Interviewer: The target is a glutaredoxin/thioredoxin-like protein from the Parcubacteria group, possibly a single domain of it. Where is the site?

Designer: It spans two helical stretches and a nearby strand and loop. The structures and binding effects we discuss are inferred by computation, not observed.

Interviewer: Numbering runs sequentially along each chain. The target is: MKKITLDVLTTPGCIHCDEFLDFWQLIAGEWPNVTMREISIITIEGQVLARKHQMFAAPSIIVNDEVFASGGFNTVKFVEKIRELSI

The starting nanobody is: QVQLVESGGGSVQAGGSLRLSCAASGNTSGVEVMGWFRQAPGKEREGVAALLTASGDTYYADSVKGRFTVSLDNAKNTVYLQMNSLKPEDTALYYCAALKSTDGGGSSGYSTTKYWGQGTQVTVSA

In silico complex, binder last:
């Protein structure tokens, strides 16, 4: 499978961030090709990514350096995207 | 709102089996994912197994692959976790979770809401 990067840009106390991270934790075992990083906006790297991707809402779900979704997410569409990119 | 009620926990010796059930009730329309987490004392909560309701696709943590099976009875809105070849390290409080889509915002066009059960204890003795 092709390697995929998954960067999840978060803010402190973000409920929807926790929802995505829990979702990923449930499915990650089937995607060994995906490297996930959780990056808080309060870190230096978080600030850099927030500026690069013009973060307007958390979570920012970034797949292969492109924003997939912000502020919310679609579980079915996310799995479809990862499956497509894995081929 | 969605309510989740777990059952089937208990004590078993290593090598044994247990079957957990999680009955979902309330407004279950839009539930996209049903799954199981566990948390052992002094450890972070971890994902165990999940099922996508639309496709029936299943997902497992590496530590339980080949031993645990998640399944869904759509007629009863109940997800099951069959746990075989149990080990002492499987000892934990097991939680059922459901992810339900709602219209709400963000670039994806809707948001997801997570619901938890109260948990059921699984204890595996050597």
């Amino acid at each position: 499978m092709k390697k995929i990067t998954l960067d999840v840009l978060t803010t402190p106390g973000c409920i929807h961030c926790d929802e995505f991270l829990d979702f990923w934790q449930l499915i990650a075992g089937e995607w060994p090709n995906v490297t996930m990083r959780e990056i808080s906006i309060i870190t230096i790297e978080g600030q850099v990514l927030a500026r690069k991707h013009q973060m307007f809402a958390a979570p920012s779900i970034i797949v292969n350096d492109e924003v997939f979704a912000s502020g919310g997410f679609n579980t079915v569409k996310f799995v479809e995207k990862i499956r497509e990119l894995s081929i | 709102q969605v309510q989740l009620v777990e059952s089937g926990g208990g004590s078993v010796q290593a090598g044994g089996s247990l079957r957990l059930s999680c009955a979902a009730s309330g407004n279950t329309s839009g539930v996209e994912v049903m799954g199981w987490f566990r948390q052992a004392p002094g450890k972070e909560r971890e994902g165990v197994a999940a099922l996508l309701t639309a496709s029936g696709d299943t997902y497992y943590a590496d530590s339980v692959k080949g031993r645990f099976t998640v399944s869904l009875d759509n007629a009863k809105n109940t997800v099951y976790l069959q746990m075989n070849s149990l080990k002492p390290e499987d000892t934990a409080l097991y939680y059922c979770a459901a992810l339900k889509s709602t219209d709400g915002g963000g670039s994806s066009g809707y948001s997801t809401t997570k619901y938890w059960g109260q948990g059921t204890q699984v204890t595996v003795s050597a």

The first step is T112W, in CDR3. What does the threonine touch?

Designer: It rests against the target's F73 and hydrogen-bonds to its backbone. The mutation ranks far worse, leaving no reliable binding pose. Tryptophan is probably too bulky for so close an approach.

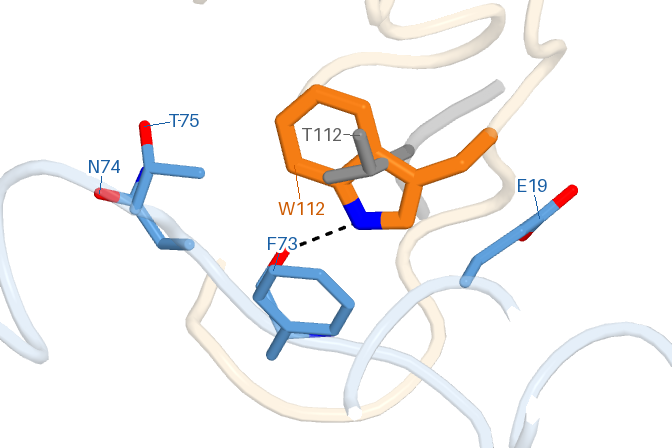
T112W near target E19, F73, N74 and T75, with the old side chain gray, the new one orange and target residues blue. Each close-up shows one of several predicted models, with close polar atoms joined by dashes; some don't hold up in repeat predictions, and the text doesn't count them.

Interviewer: What about Y59I, in CDR2?

Designer: The tyrosine lies against the target's I27 and E30. The predicted effect is strongly negative, and the nanobody's placement becomes uncertain. Isoleucine may lack the ring's reach and broad face.

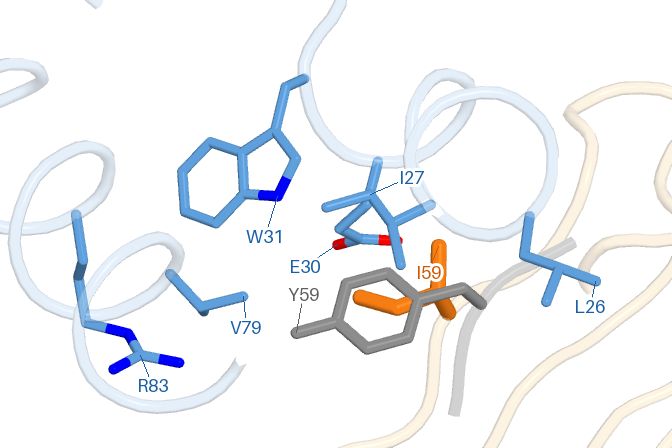
Y59I near target I27, E30, W31 and R83.

Interviewer: And S111T, in CDR3?

Designer: The serine only grazes the target's H16, G72 and F73. Threonine ranks better and is carried forward. It still brushes H16 and F73, while the binder's E32 gains contact with V76 and its Y110 loses a hydrogen bond to N74. The branched side chain may subtly reposition the loop.

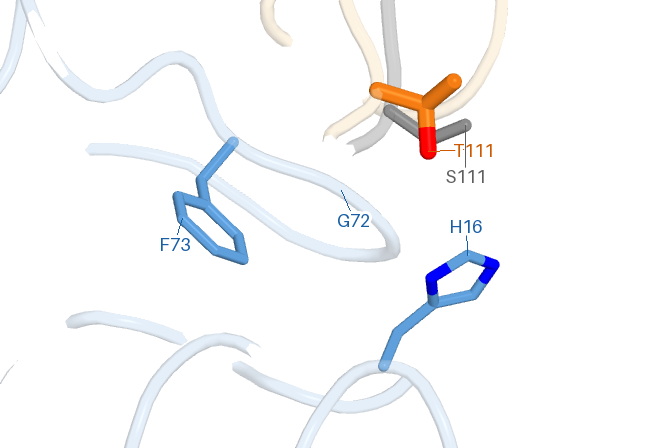
S111T near target H16, G72 and F73.

Interviewer: How does Y110R fare next door?

Designer: The tyrosine leans on the target's N74, and replacing it ranks worse. Position 110 now makes a backbone-to-backbone hydrogen bond with F73, which apparently does not make up for the ring in this setting.

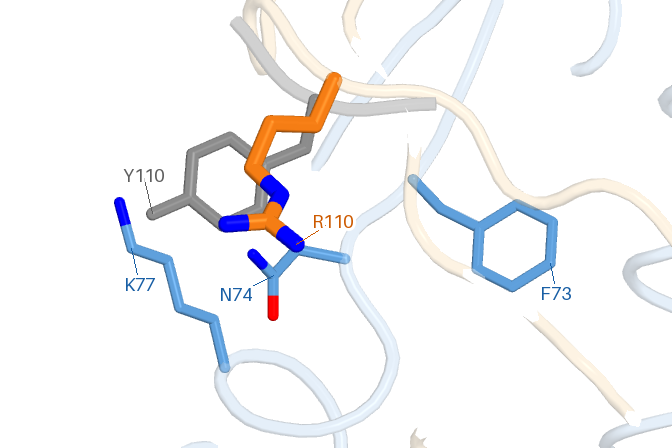
Y110R near target F73, N74 and K77.

Interviewer: What happens with Y59Q?

Designer: In the best design so far, Y59 covers the target's I27, E30 and W31. Glutamine ranks far worse and yields no dependable pose. Since a hydrophobic and a polar replacement both do badly, the aromatic ring likely matters.

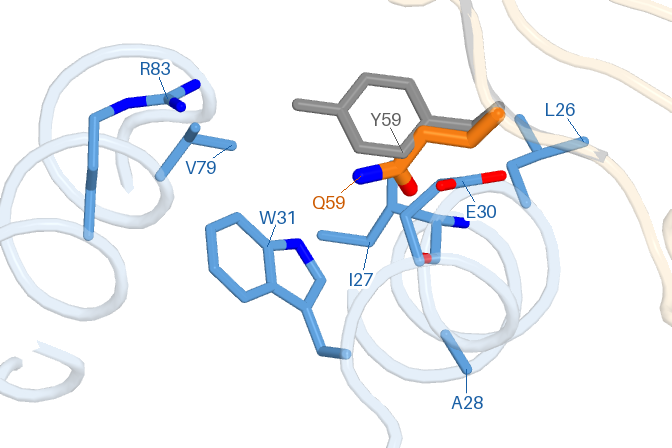
Y59Q, laid onto the earlier design's pose, near target I27, E30 and W31.

Interviewer: In CDR1, what of E32F?

Designer: The glutamate hydrogen-bonds to the target's T75 and touches V76. This has a large negative predicted effect, with no trustworthy arrangement of the complex. Phenylalanine cannot make that bond and may crowd the helix.

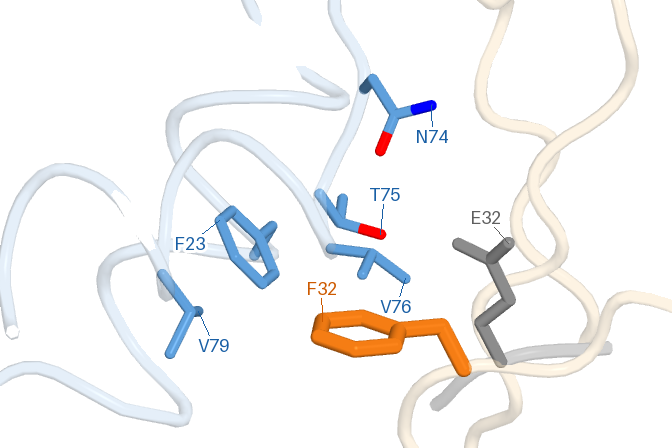
E32F near target N74, T75 and V76.

Interviewer: And A50I, in CDR2?

Designer: The alanine sits against the target's L26. Isoleucine ranks far worse, and docking becomes uncertain. Although the neighbor is hydrophobic, there is probably little spare room.

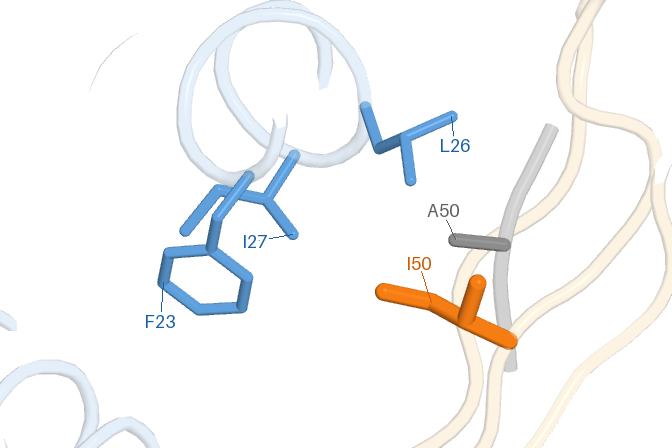
A50I near target F23, L26 and I27.

Interviewer: What does T111D do?

Designer: The threonine lightly touches the target's H16 and F73. The predicted effect is sharply negative, and aspartate keeps no consistent contact. Its charge may be unwelcome near the target's acidic D18, E19 and D22, though the contacts don't establish that.

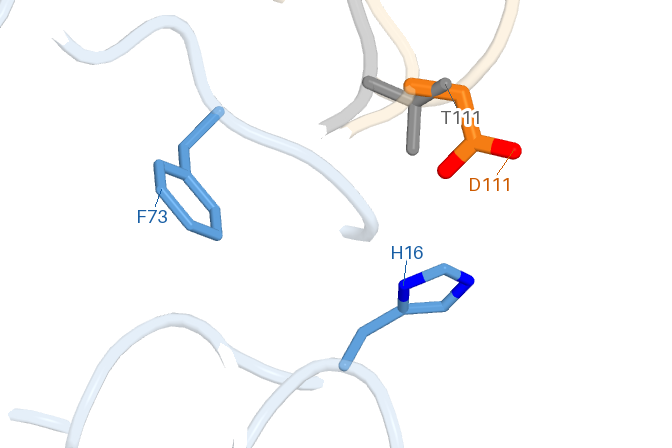
T111D near target H16 and F73.

Interviewer: How about G106T, also in CDR3?

Designer: The glycine skims the target's S70, G71 and G72. The variant ranks worse. Threonine has no persistent contact, although the binder's K114 gains one with E19. The loop may need glycine's flexibility.

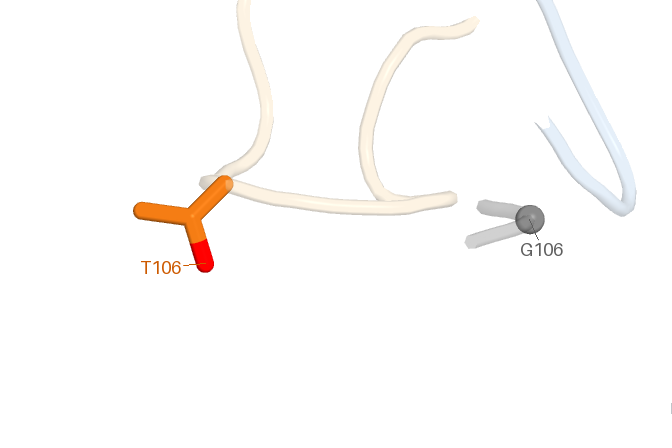
G106T, with the old binder laid onto the new pose and no target residue close enough to draw.

Interviewer: And T113I, further along that loop?

Designer: The threonine makes only glancing contact with the target's E19. The predicted effect is positive, so I113 joins T111 in the best design so far. Isoleucine is equally peripheral, while the binder's K114 now rests on E19. G106T produced that contact too, so the contacts don't readily explain the gain.

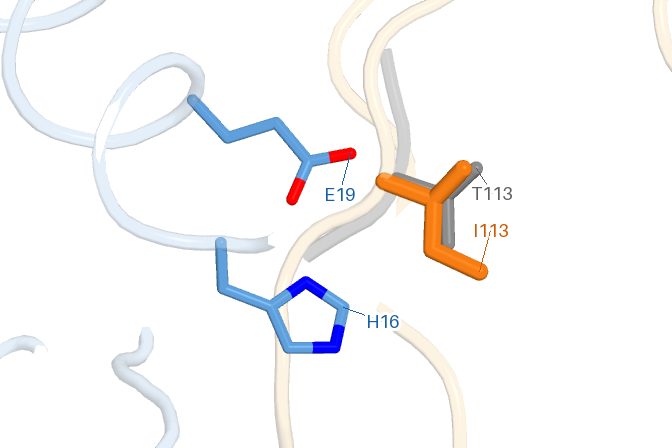
T113I near target H16 and E19.

Interviewer: What about L99F, near the start of CDR3?

Designer: The leucine meets the target's F23. Phenylalanine ranks better and is kept. It reaches D22, F23 and L26. Elsewhere, the binder's Y110 gains contact with K77, and its T111 settles against G72 and hydrogen-bonds to the F73 backbone. The ring seems to fill a largely hydrophobic space and help seat the loop.

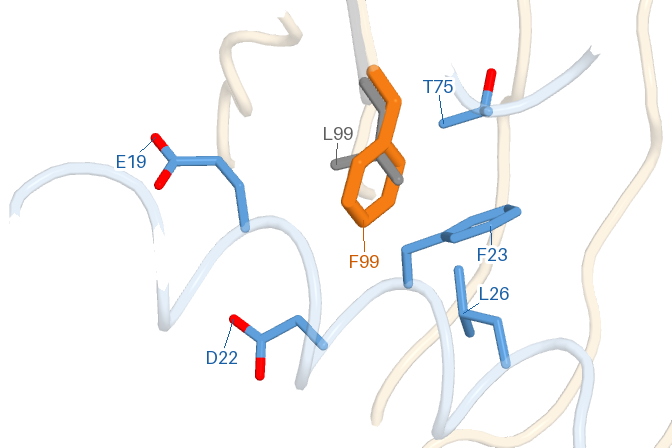
L99F near target D22, F23 and L26.

Interviewer: Then K114Q, toward the loop's other end?

Designer: The lysine touches the target's E19 and D22, forming a salt bridge with D22. The ranking is about the same, so lysine stays. Glutamine keeps both contacts, hydrogen-bonds to D22 and adds a backbone hydrogen bond with E19. These plausibly substitute for the charge pair.

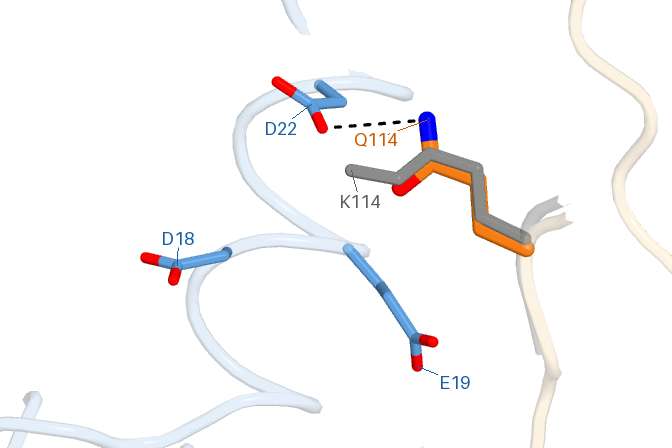
K114Q near target D18, E19 and D22.

Interviewer: What does F99Y do?

Designer: The phenylalanine lies against the target's D22, F23 and L26. Adding a hydroxyl ranks far worse. Tyrosine hydrogen-bonds to the backbone of E19 and F23 and touches F23 and T75, but leaves D22 and L26. The binder also loses the contacts of F37 with Q25 and T111 with G72, plus S101's hydrogen bond to N74. Satisfying the hydroxyl probably pulls the ring out of place.

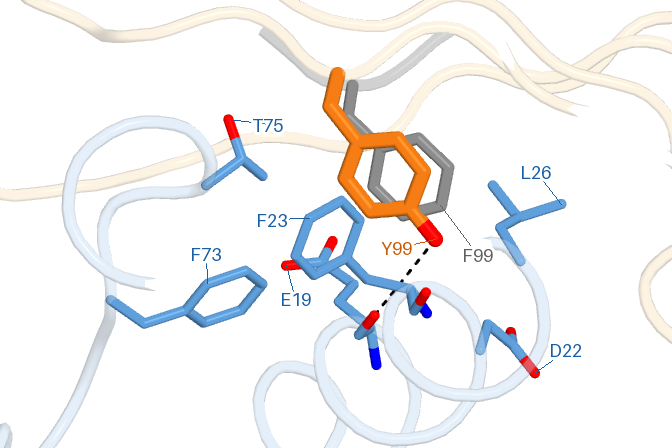
F99Y near target E19, D22, F23, L26 and T75.

Interviewer: And L52V, in CDR2?

Designer: The leucine contacts the target's V79. The predicted effect is roughly neutral, and leucine is retained. Valine merely brushes V76, and the binder's framework R45 loses its salt bridge to D22. Neither lost contact seems decisive.

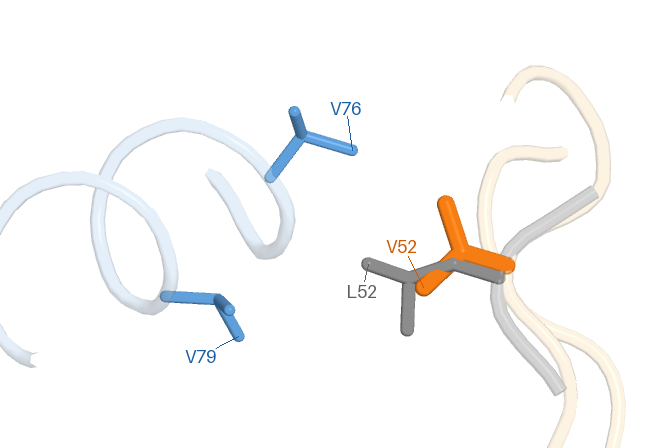
L52V near target V76 and V79.

Interviewer: How does Y110R fare with I113 and F99 present?

Designer: The tyrosine now lies along the target's F73, N74 and K77. This time the ranking is essentially unchanged, and tyrosine stays. Arginine just grazes G72 and F73. The binder's T111 loses its bond to the F73 backbone, while its K114 gains a backbone hydrogen bond with E19. The ring's value apparently depends on the rest of the loop.

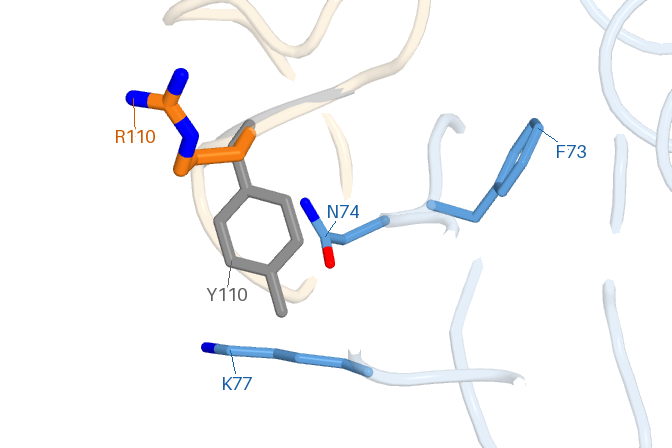
Y110R near target F73, N74 and K77.

Interviewer: What about T111R?

Designer: The threonine touches the target's G72 and hydrogen-bonds to the F73 backbone. Arginine ranks about level and is not adopted. It lies against H16, hydrogen-bonding to it and to the G71 backbone, which seems an even trade.

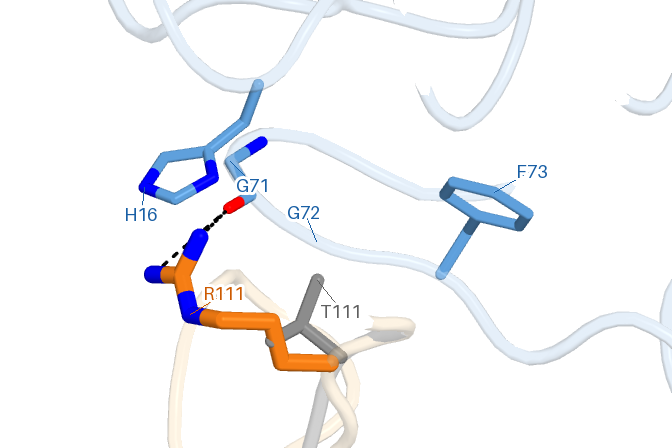
T111R near target H16, G71, G72 and F73.

Interviewer: Which design is best overall?

Designer: The one with L99F/S111T/T113I, which ranks far better than the start and has a confidently predicted interface. Its sequence is: QVQLVESGGGSVQAGGSLRLSCAASGNTSGVEVMGWFRQAPGKEREGVAALLTASGDTYYADSVKGRFTVSLDNAKNTVYLQMNSLKPEDTALYYCAAFKSTDGGGSSGYTTIKYWGQGTQVTVSA

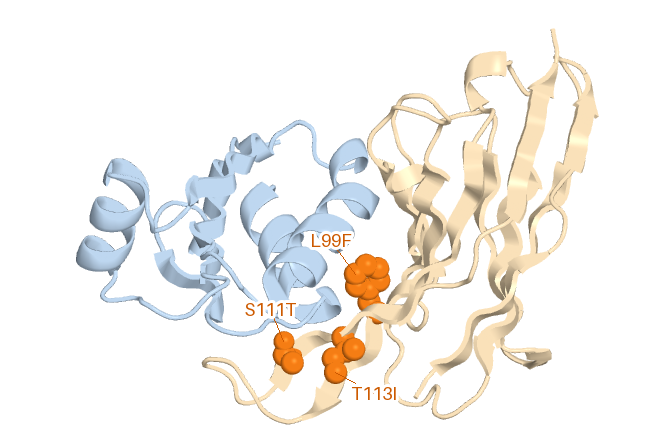
The final complex, with the target pale blue, the binder pale orange and the side chains at L99F/S111T/T113I as orange spheres.

Interviewer: So what does this target want from a binder?

Designer: The predictions favor covering the target's F23, L26 and I27 with closely fitted side chains: phenylalanine at binder position 99, small alanine at 50 and tyrosine at 59. Around that patch they favor hydrogen bonds, from the binder's E32 to N74 and T75, and from its T111 and T112 to the F73 backbone. The binder's D57 and K65 also form salt bridges with R83 and E30, though their importance is untested.

In CDR3, flexible glycine is preferred at 106 and isoleucine at 113. There is latitude for valine at 52, glutamine at 114, arginine at 111 and, depending on context, arginine at 110. The predictions argue against extra bulk at 32, 50 and 112, losing the ring at 59, a hydroxyl on the ring at 99, and aspartate at 111.